Sequence edits in a nanobody designed against a CP4-like integrase

The target was a CP4-like integrase from Halomonas sp. BC04, possibly a single domain of the full protein. The site was a basic stretch of loop running into a strand, beside a short helix. All structures were modelled rather than measured, so every effect on binding is a prediction.

Target sequence: MPPPKKGGMNGGTTTCFPFGALMSHRQTNKLTATAVRNAKSRVRTFRLADGGGLYLEVTPSGGKYWRLKYRFHGKEKRLAIGVYGSKDGDVSLAQARDERDKANKLLAQGSDPSTVK

Starting nanobody (VHH, 119 residues): EVQLLESGGGLVQPGGSLRLSCAASGRTISSLDMAWFRQAPGKERELVSEIDRGGNTYYADSVKGRFTISRDNSKNTLYLQMNSLKPEDTAVYYCNALDRSGDYGYQYWGQGTLVTVSS

Modelled complex:
Amino acid sequence: MPPPKKGGMNGGTTTCFPFGALMSHRQTNKLTATAVRNAKSRVRTFRLADGGGLYLEVTPSGGKYWRLKYRFHGKEKRLAIGVYGSKDGDVSLAQARDERDKANKLLAQGSDPSTVK
Amino acid sequence: EVQLLESGGGLVQPGGSLRLSCAASGRTISSLDMAWFRQAPGKERELVSEIDRGGNTYYADSVKGRFTISRDNSKNTLYLQMNSLKPEDTAVYYCNALDRSGDYGYQYWGQGTLVTVSS
Repeated sequence: MPPPKKGGMNGGTTTCFPFGALMSHRQTNKLTATAVRNAKSRVRTFRLADGGGLYLEVTPSGGKYWRLKYRFHGKEKRLAIGVYGSKDGDVSLAQARDERDKANKLLAQGSDPSTVK
Repeated sequence: EVQLLESGGGLVQPGGSLRLSCAASGRTISSLDMAWFRQAPGKERELVSEIDRGGNTYYADSVKGRFTISRDNSKNTLYLQMNSLKPEDTAVYYCNALDRSGDYGYQYWGQGTLVTVSS
């Protein structure tokens, strides 16, 4: 298989991957604004992935939280990005994607996003 | 990739019954957490009932004892039996599937079926 290509105008999407006998790819920007807005609570917390480690966590109480799952020095970590919404201080889908891309660049440089964010 | 089609809505008098159906395609409902939501005019969509992959059920307090969620995996269909209907049950009822087979999932929505309970 050919190596994966970087996305073009895809909302700041990076990536992709190498690597070896390359079979794997990571799709990003999987969520739509409508899907995020319409996500509704269930009995248990659940998570909706956008890709690149970004996901929306939906809690039973109704909160929607952007988080980034990543690995650093062999440990899996999760960065809290913010609360989904449109009020001041809330984080839109587009803003969450910008934060994901910023964090993934720091990771590529060997920095832990949780310490420089 | 999961399509959901509700049916069974209609006009019914208070005290009456209806059975809603949600036919799923694209995936087997045995692998999904299935739910019914409803939205009355001017209100937010609210969870009515859920049946998870393991068969555990949940009901909102407003419908406990009157509504029963069930599924038929051989027909890939979710049901909501609604008894003792009240005017406040009037709403568009939506089928919802939550896929959480991995660490992350996706919600799928049907188009809704209208239930009107009028006195």

Residues are numbered sequentially along each chain, not by an antibody scheme. In the starting model, target Arg42 formed a salt bridge with binder Glu50 and a hydrogen bond with binder Asn96, and lay against binder Phe37, Leu47 and Leu98. The binder's CDR3 ran along target Phe46 to Ala49. Each variant was made from, and compared with, the best design up to that point, called the parent sequence.

(1) Binder Tyr106, in CDR3, was changed to Leu. The tyrosine had only grazed target Leu48. The variant was predicted to bind about as strongly as the parent sequence and was not kept. Leucine made the same marginal contact, suggesting that the ring and hydroxyl contributed little in this pose.

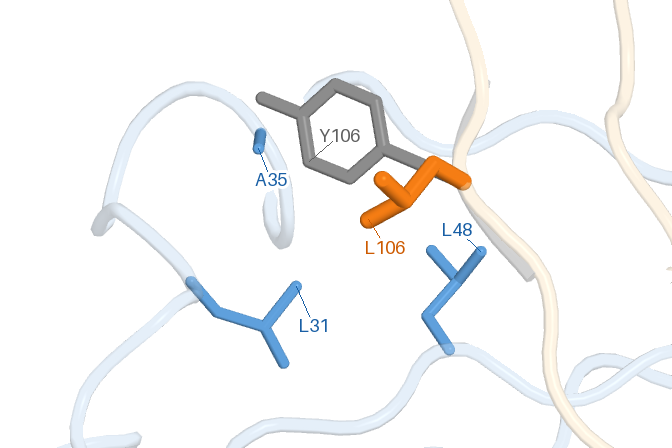
Tyr106 to Leu near target Leu31, Ala35 and Leu48, with the old side chain gray, the new one orange and target residues blue. These views use one predicted model apiece and draw its polar contacts as dashes; some don't hold up in repeat predictions, and the text doesn't count them.

(2) Binder Tyr104, in CDR3, was changed to Asn. The ring had rested against target Arg47, Ala49, Tyr55 and Lys69. With this edit, predicted engagement was greatly enhanced, and the variant became the parent sequence. Asn104 hydrogen-bonded to target Lys30. Binder Ala35 now packed against target Arg42, and binder Arg100 gained packing and a hydrogen bond to the backbone at target Arg44, while binder Gly105 lost its backbone bond to target Arg47. A small polar residue probably let the loop settle differently, with its amide accepting a bond from the lysine.

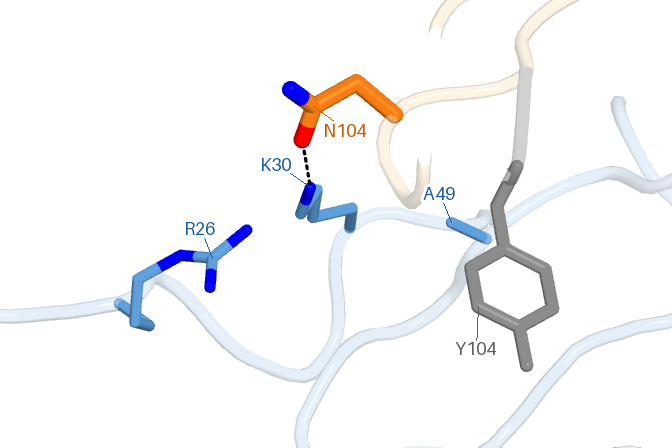
Tyr104 to Asn, with the old binder laid onto the new pose, near target Arg26, Lys30 and Ala49.

(3) Two CDR3 edits were combined, Arg100 to Val and Gln107 to Glu. Arg100 had lain against target Arg44 and bonded to the backbone of Arg44 and Thr45. Gln107 had bonded to the backbone of target Lys40 and packed on Phe46. The computed verdict was strongly destabilizing for binding, and the pair was discarded. The pose shifted, both new residues made only glancing contacts, and binder Met34, Ala35 and Glu50 lost contacts with target Arg42. Neither new side chain can ordinarily donate a hydrogen bond, a plausible cause, although their effects could not be separated.

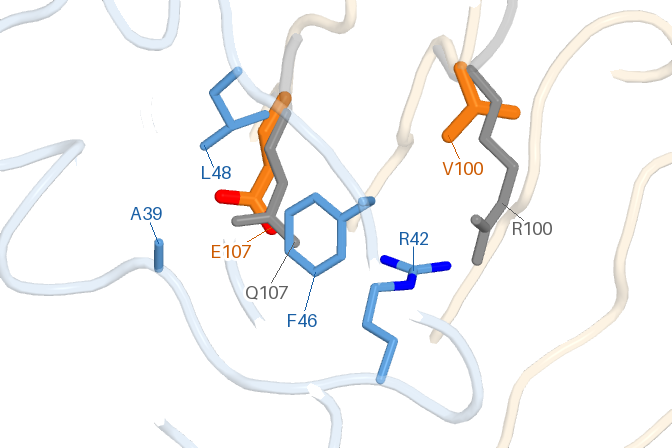
Arg100 to Val and Gln107 to Glu, with the old binder laid onto the new pose, near target Ala39, Arg42, Phe46 and Leu48.

(4) Binder Met34, in CDR1, was changed to Leu. Its contact had been a backbone hydrogen bond to target Arg42. The variant was predicted to bind more strongly than the parent sequence and replaced it. Leu34 kept that bond. Elsewhere, the backbone of binder Asp103 gained a bond to target Lys30, while bonds from binder Asp33 to target Arg42 and from binder Arg100 to target Arg44 were lost. This side chain usually points into the nanobody core, so the benefit may have been indirect.

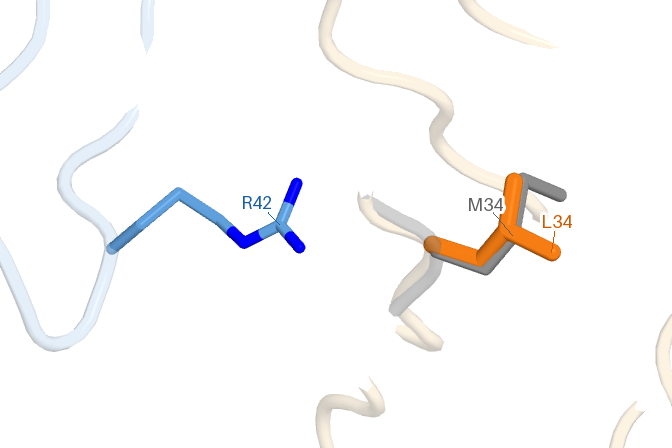
Met34 to Leu near target Arg42.

(5) Binder Gly105, in CDR3, was changed to His. The glycine had shared a backbone hydrogen bond with target Ala49. Engagement was expected to be severely impaired, and the edit was rejected. His105 packed on target Phe46 and Arg47 and hydrogen-bonded to Arg47, but the pose shifted. Binder Leu34 and Ala35 lost contact with target Arg42, and binder Asp103 left target Lys30 and approached the similarly charged Glu76. Making room for a side chain apparently cost more than its new contacts returned.

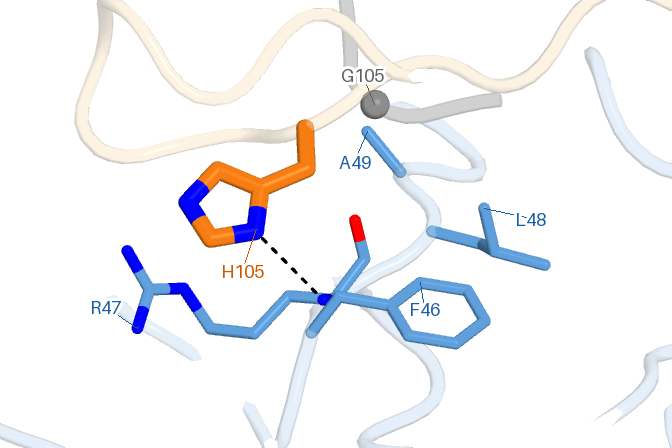
Gly105 to His near target Phe46, Arg47, Leu48 and Ala49.

(6) Binder Asn56 in CDR2 was changed to Arg, together with Gly102 in CDR3 to Ala. Asn56 had made no consistent target contact, and Gly102 had only brushed target Ala49. The pair was computed to stabilize binding, and both edits entered the parent sequence. Neither position changed its contacts, but binder Glu44 gained a salt bridge with target Lys40, and binder Asp103 lost one with target Lys69. Alanine may have stiffened the loop, though the contacts did not explain the gain and neither edit could be credited alone.

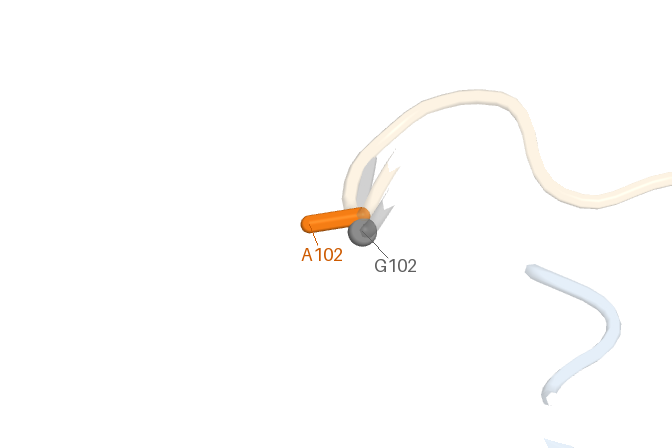
Gly102 to Ala, with no target residue close enough to be drawn.

(7) Two CDR1 edits were combined, Asp33 to Tyr and Ala35 to Glu. Asp33 had lightly touched target Arg42 and Arg44, and Ala35 had packed against Arg42. The variant was predicted to bind far less strongly than the parent sequence and was dropped. The model could not place it reliably on the target. Either larger side chain may have crowded Arg42, despite the complementary charge of glutamate.

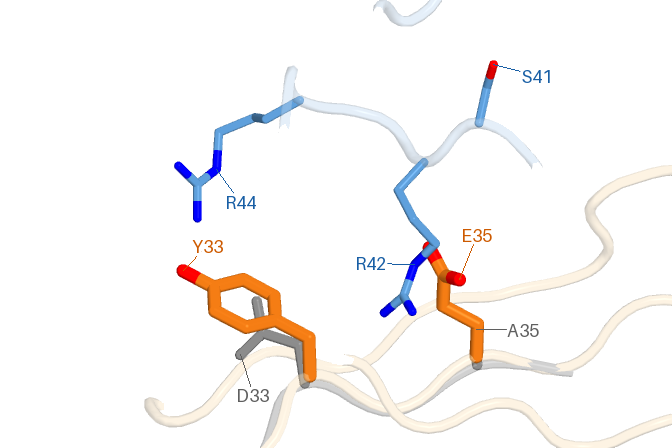
Asp33 to Tyr and Ala35 to Glu, laid onto the earlier design's pose, near target Ser41, Arg42 and Arg44.

(8) Binder Asn104, which had hydrogen-bonded to target Lys30, was changed to Leu. Predicted engagement was greatly impaired, so asparagine stayed. Leu104 merely grazed target Ala49. Binder Asp103 also lost its bond to target Lys30, and packing was lost between binder Tyr106 and target Leu31 and between binder Ala35 and target Arg42. Leucine resembles asparagine in size, so the position appeared to need a polar amide, not simply something smaller than tyrosine.

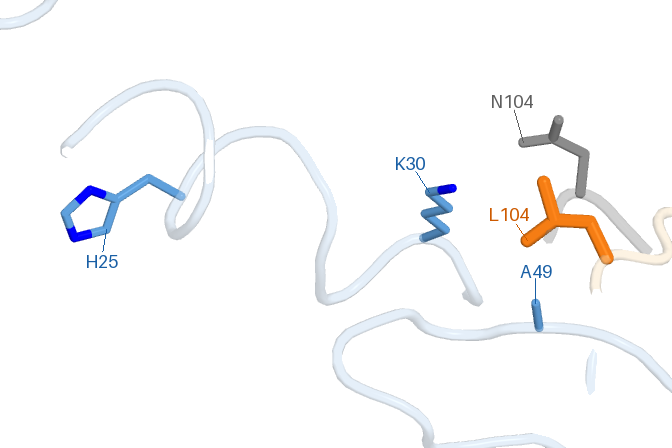
Asn104 to Leu near target His25, Lys30 and Ala49.

(9) Binder Asp33, at the margin of target Arg42 and Arg44, was changed to Asn. The computed verdict was destabilizing for binding, and the edit was not kept. The backbone of Asn33 bonded to target Arg42, but binder Arg100 no longer packed on target Arg44. Because the edit removed charge with little change in shape, the aspartate probably helped through attraction to the nearby arginines.

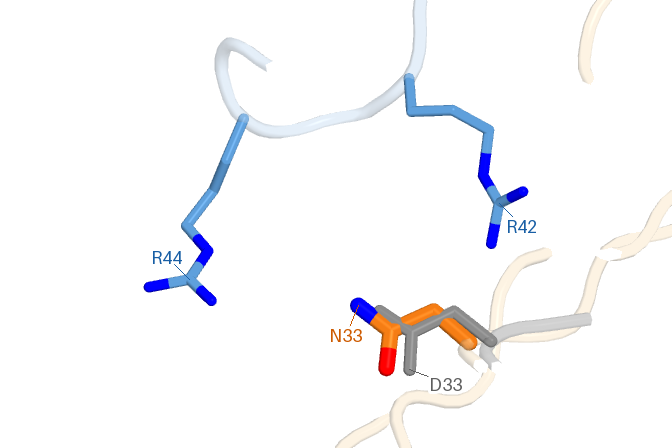
Asp33 to Asn near target Arg42 and Arg44.

(10) Binder Tyr106, which in this parent sequence packed on target Leu31, was changed to Trp. The variant was predicted to bind much less strongly and was set aside. Tryptophan touched both target Lys30 and Leu31, but binder Asp103 lost its backbone bond to target Lys30, and binder Leu47 came away from target Arg42. Since leucine had been tolerated here in the starting design, excess bulk was the likely problem.

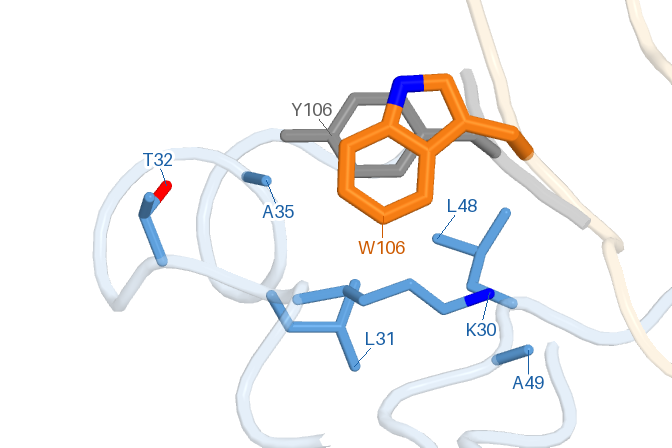
Tyr106 to Trp near target Lys30, Leu31, Thr32, Ala35, Leu48 and Ala49.

(11) Binder Leu98, in CDR3, was changed to Phe. The leucine had sat against target Arg42 and Phe46. With this edit, engagement was expected to be severely impaired, and the parent sequence stood. No dependable arrangement of the complex emerged. The rigid ring was probably too large for the space beside those target residues.

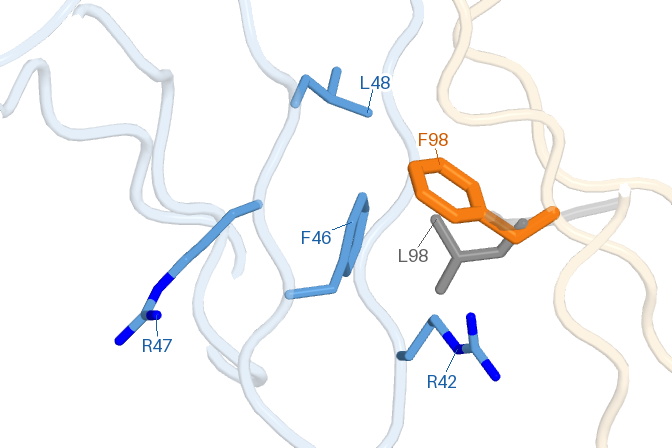
Leu98 to Phe near target Arg42, Phe46, Arg47 and Leu48.

(12) Binder Leu34, by now only lightly touching target Arg42, was changed to Pro. The change was computed to be about neutral for binding and was not carried forward. Pro34 made a backbone hydrogen bond to Arg42. Proline retains a carbonyl to accept such a bond and, like leucine, is compact and nonpolar, which may explain why it was tolerated.

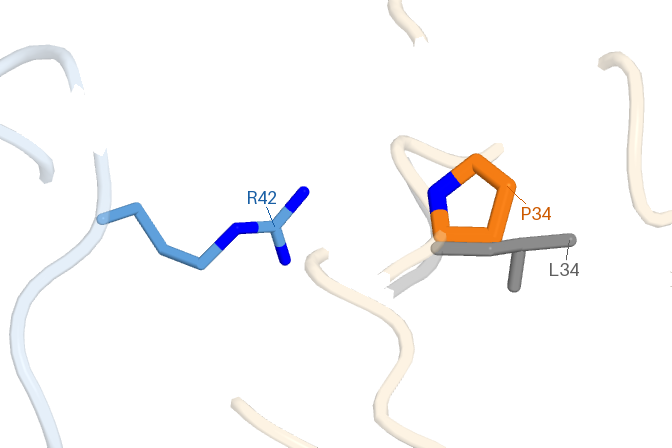
Leu34 to Pro near target Arg42.

(13) Binder Leu98, in contact with target Arg42 and Phe46, was changed to Val. The variant was predicted to bind about as strongly as the parent sequence, which was retained. Valine kept both contacts. Binder Arg100 and Tyr106 gained bonds to the target backbone at Arg44 and Arg47, respectively, while binder Leu47 lost its packing on target Arg42. The position seemed to accept a smaller aliphatic group more readily than an aromatic ring.

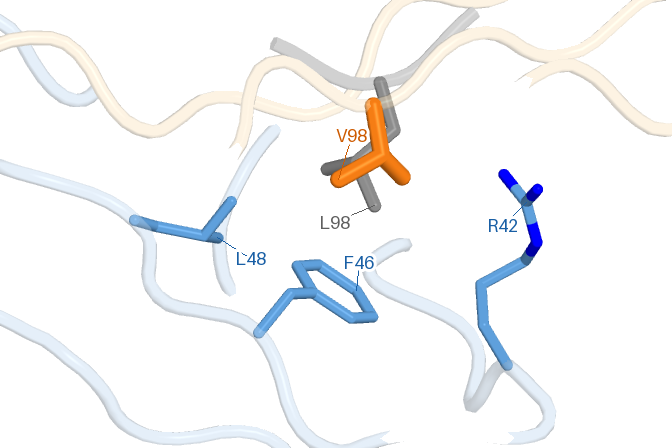
Leu98 to Val near target Arg42, Phe46 and Leu48.

(14) Binder Arg100 was changed to Tyr. The arginine had packed on target Arg44, despite their like charges, and bonded to the backbone of target Thr45. Predicted engagement was greatly impaired, and the edit was rejected. Tyr100 lay against target Phe46 and Arg47 instead, and binder Arg56 came near target Arg44. As with valine at this position, the bond to the target backbone was absent, suggesting that arginine's reach and hydrogen bonding outweighed the repulsion.

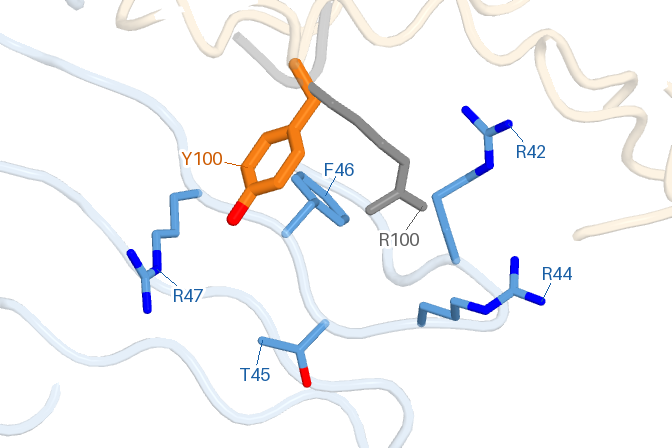
Arg100 to Tyr near target Arg42, Arg44, Thr45, Phe46 and Arg47.

(15) Binder Leu98 to Phe and Arg100 to Tyr were combined. The original residues had together contacted target Arg42, Arg44, Thr45 and Phe46. The computed verdict was strongly destabilizing for binding, and neither edit was kept. The complex could not be modelled with confidence, as with Phe98 alone. Each edit had been unfavorable separately, and there was no sign that one compensated for the other.

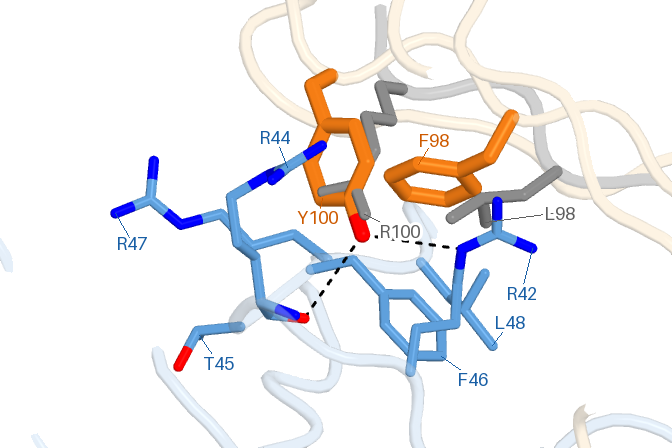
Leu98 to Phe and Arg100 to Tyr near target Arg42, Arg44, Thr45, Phe46, Arg47 and Leu48.

(16) Binder Asn96, at the base of CDR3, was changed to Trp. The asparagine had hydrogen-bonded to target Arg42. The variant was predicted to bind far less strongly than the parent sequence and was discarded. Its position on the target was left uncertain. Tryptophan removed the amide acceptor and probably intruded on the space that the arginine occupied.

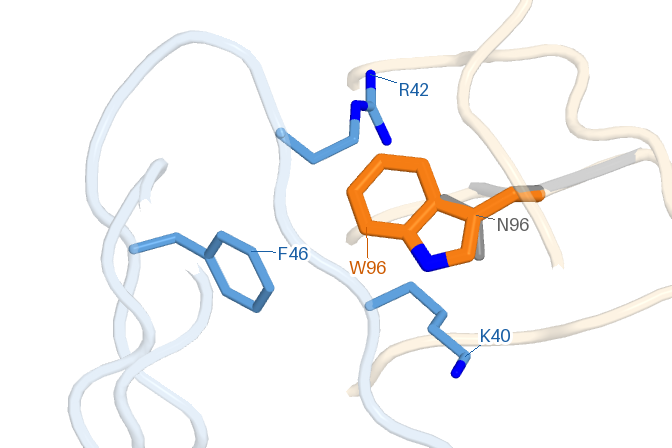
Asn96 to Trp, laid onto the earlier design's pose, near target Lys40, Arg42 and Phe46.

(17) Binder Gly105, backbone-bonded to target Ala49, was changed to Asn. Engagement was expected to be severely impaired, so glycine remained. Asn105 packed on target Arg47 and bonded to its backbone, but the Ala49 bond disappeared, as did the packing of binder Tyr106 on target Leu31. Histidine had also exchanged Ala49 for Arg47, suggesting that the close backbone pairing depended on glycine's small size or flexibility.

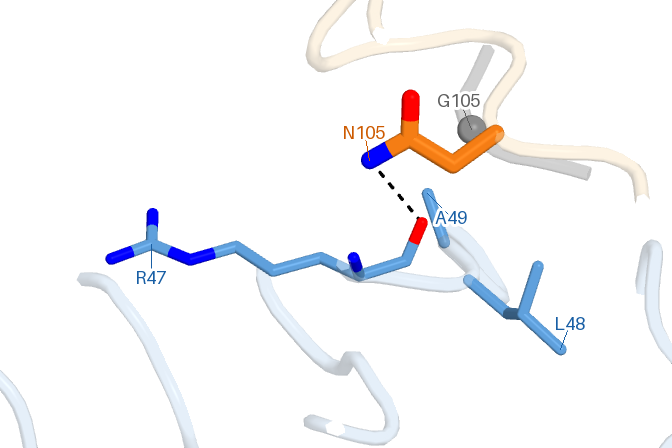
Gly105 to Asn near target Arg47, Leu48 and Ala49.

(18) Binder Leu34, in slight contact with target Arg42, was changed to Arg. The change was computed to destabilize binding and was not adopted. Arg34 bonded to Arg42 through its backbone, as methionine and proline had, so that bond did not account for the differences among them. A long, charged side chain may have suited this normally buried position poorly.

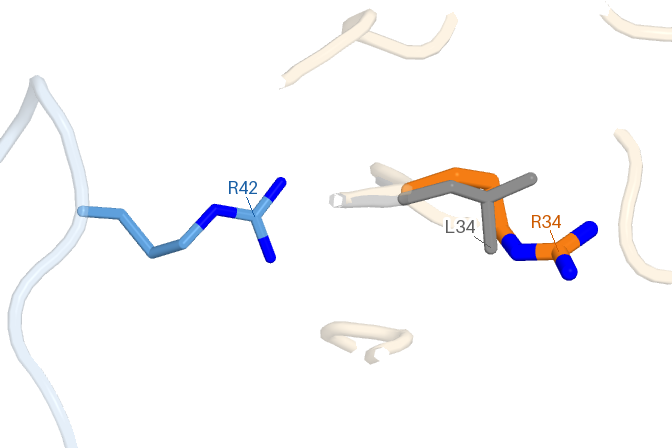
Leu34 to Arg near target Arg42.

The best design overall was variant 6, carrying Met34 to Leu, Asn56 to Arg, Gly102 to Ala and Tyr104 to Asn. It was predicted to bind far more strongly than the starting nanobody, and its interface was modelled with confidence.

Final sequence: EVQLLESGGGLVQPGGSLRLSCAASGRTISSLDLAWFRQAPGKERELVSEIDRGGRTYYADSVKGRFTISRDNSKNTLYLQMNSLKPEDTAVYYCNALDRSADNGYQYWGQGTLVTVSS

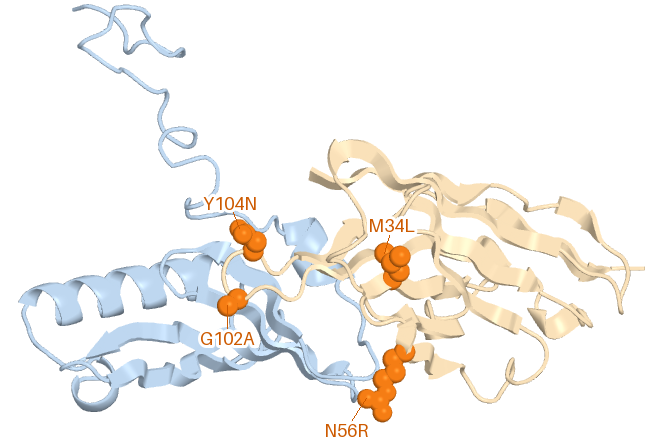
The final complex, with the target pale blue, the binder pale orange and side chains that differ from the start shown as orange spheres.

The predictions favored a close-fitting, partly acidic pocket around target Arg42. Binder Glu50 supplied the salt bridge and Asn96 a hydrogen bond, with Ala35, Phe37, Leu47 and a modest aliphatic residue at 98, leucine or valine, packing around it. Aspartate was preferred to asparagine at binder position 33, and compact nonpolar residues at 34. Alongside, binder Glu44, Gln107 and Trp109 engaged target Lys40, and binder Tyr58 covered target Val43, although none of these was edited alone.

Further along CDR3, the predictions favored arginine at 100 to reach the backbone of target Thr45, asparagine at 104 for target Lys30, glycine at 105 to pair with target Ala49, and nothing larger than tyrosine at 106, beside target Leu31. Binder Asp103 added a salt bridge with target Arg26 and a backbone bond to Lys30. The models argued against aromatic rings at binder positions 96, 98 and 100, hydrophobic residues at 104, added side chains at 105, arginine at 34, and enlarging 33 and 35 together. New local contacts were generally a poor trade when they loosened the hold on target Arg42 or Lys30.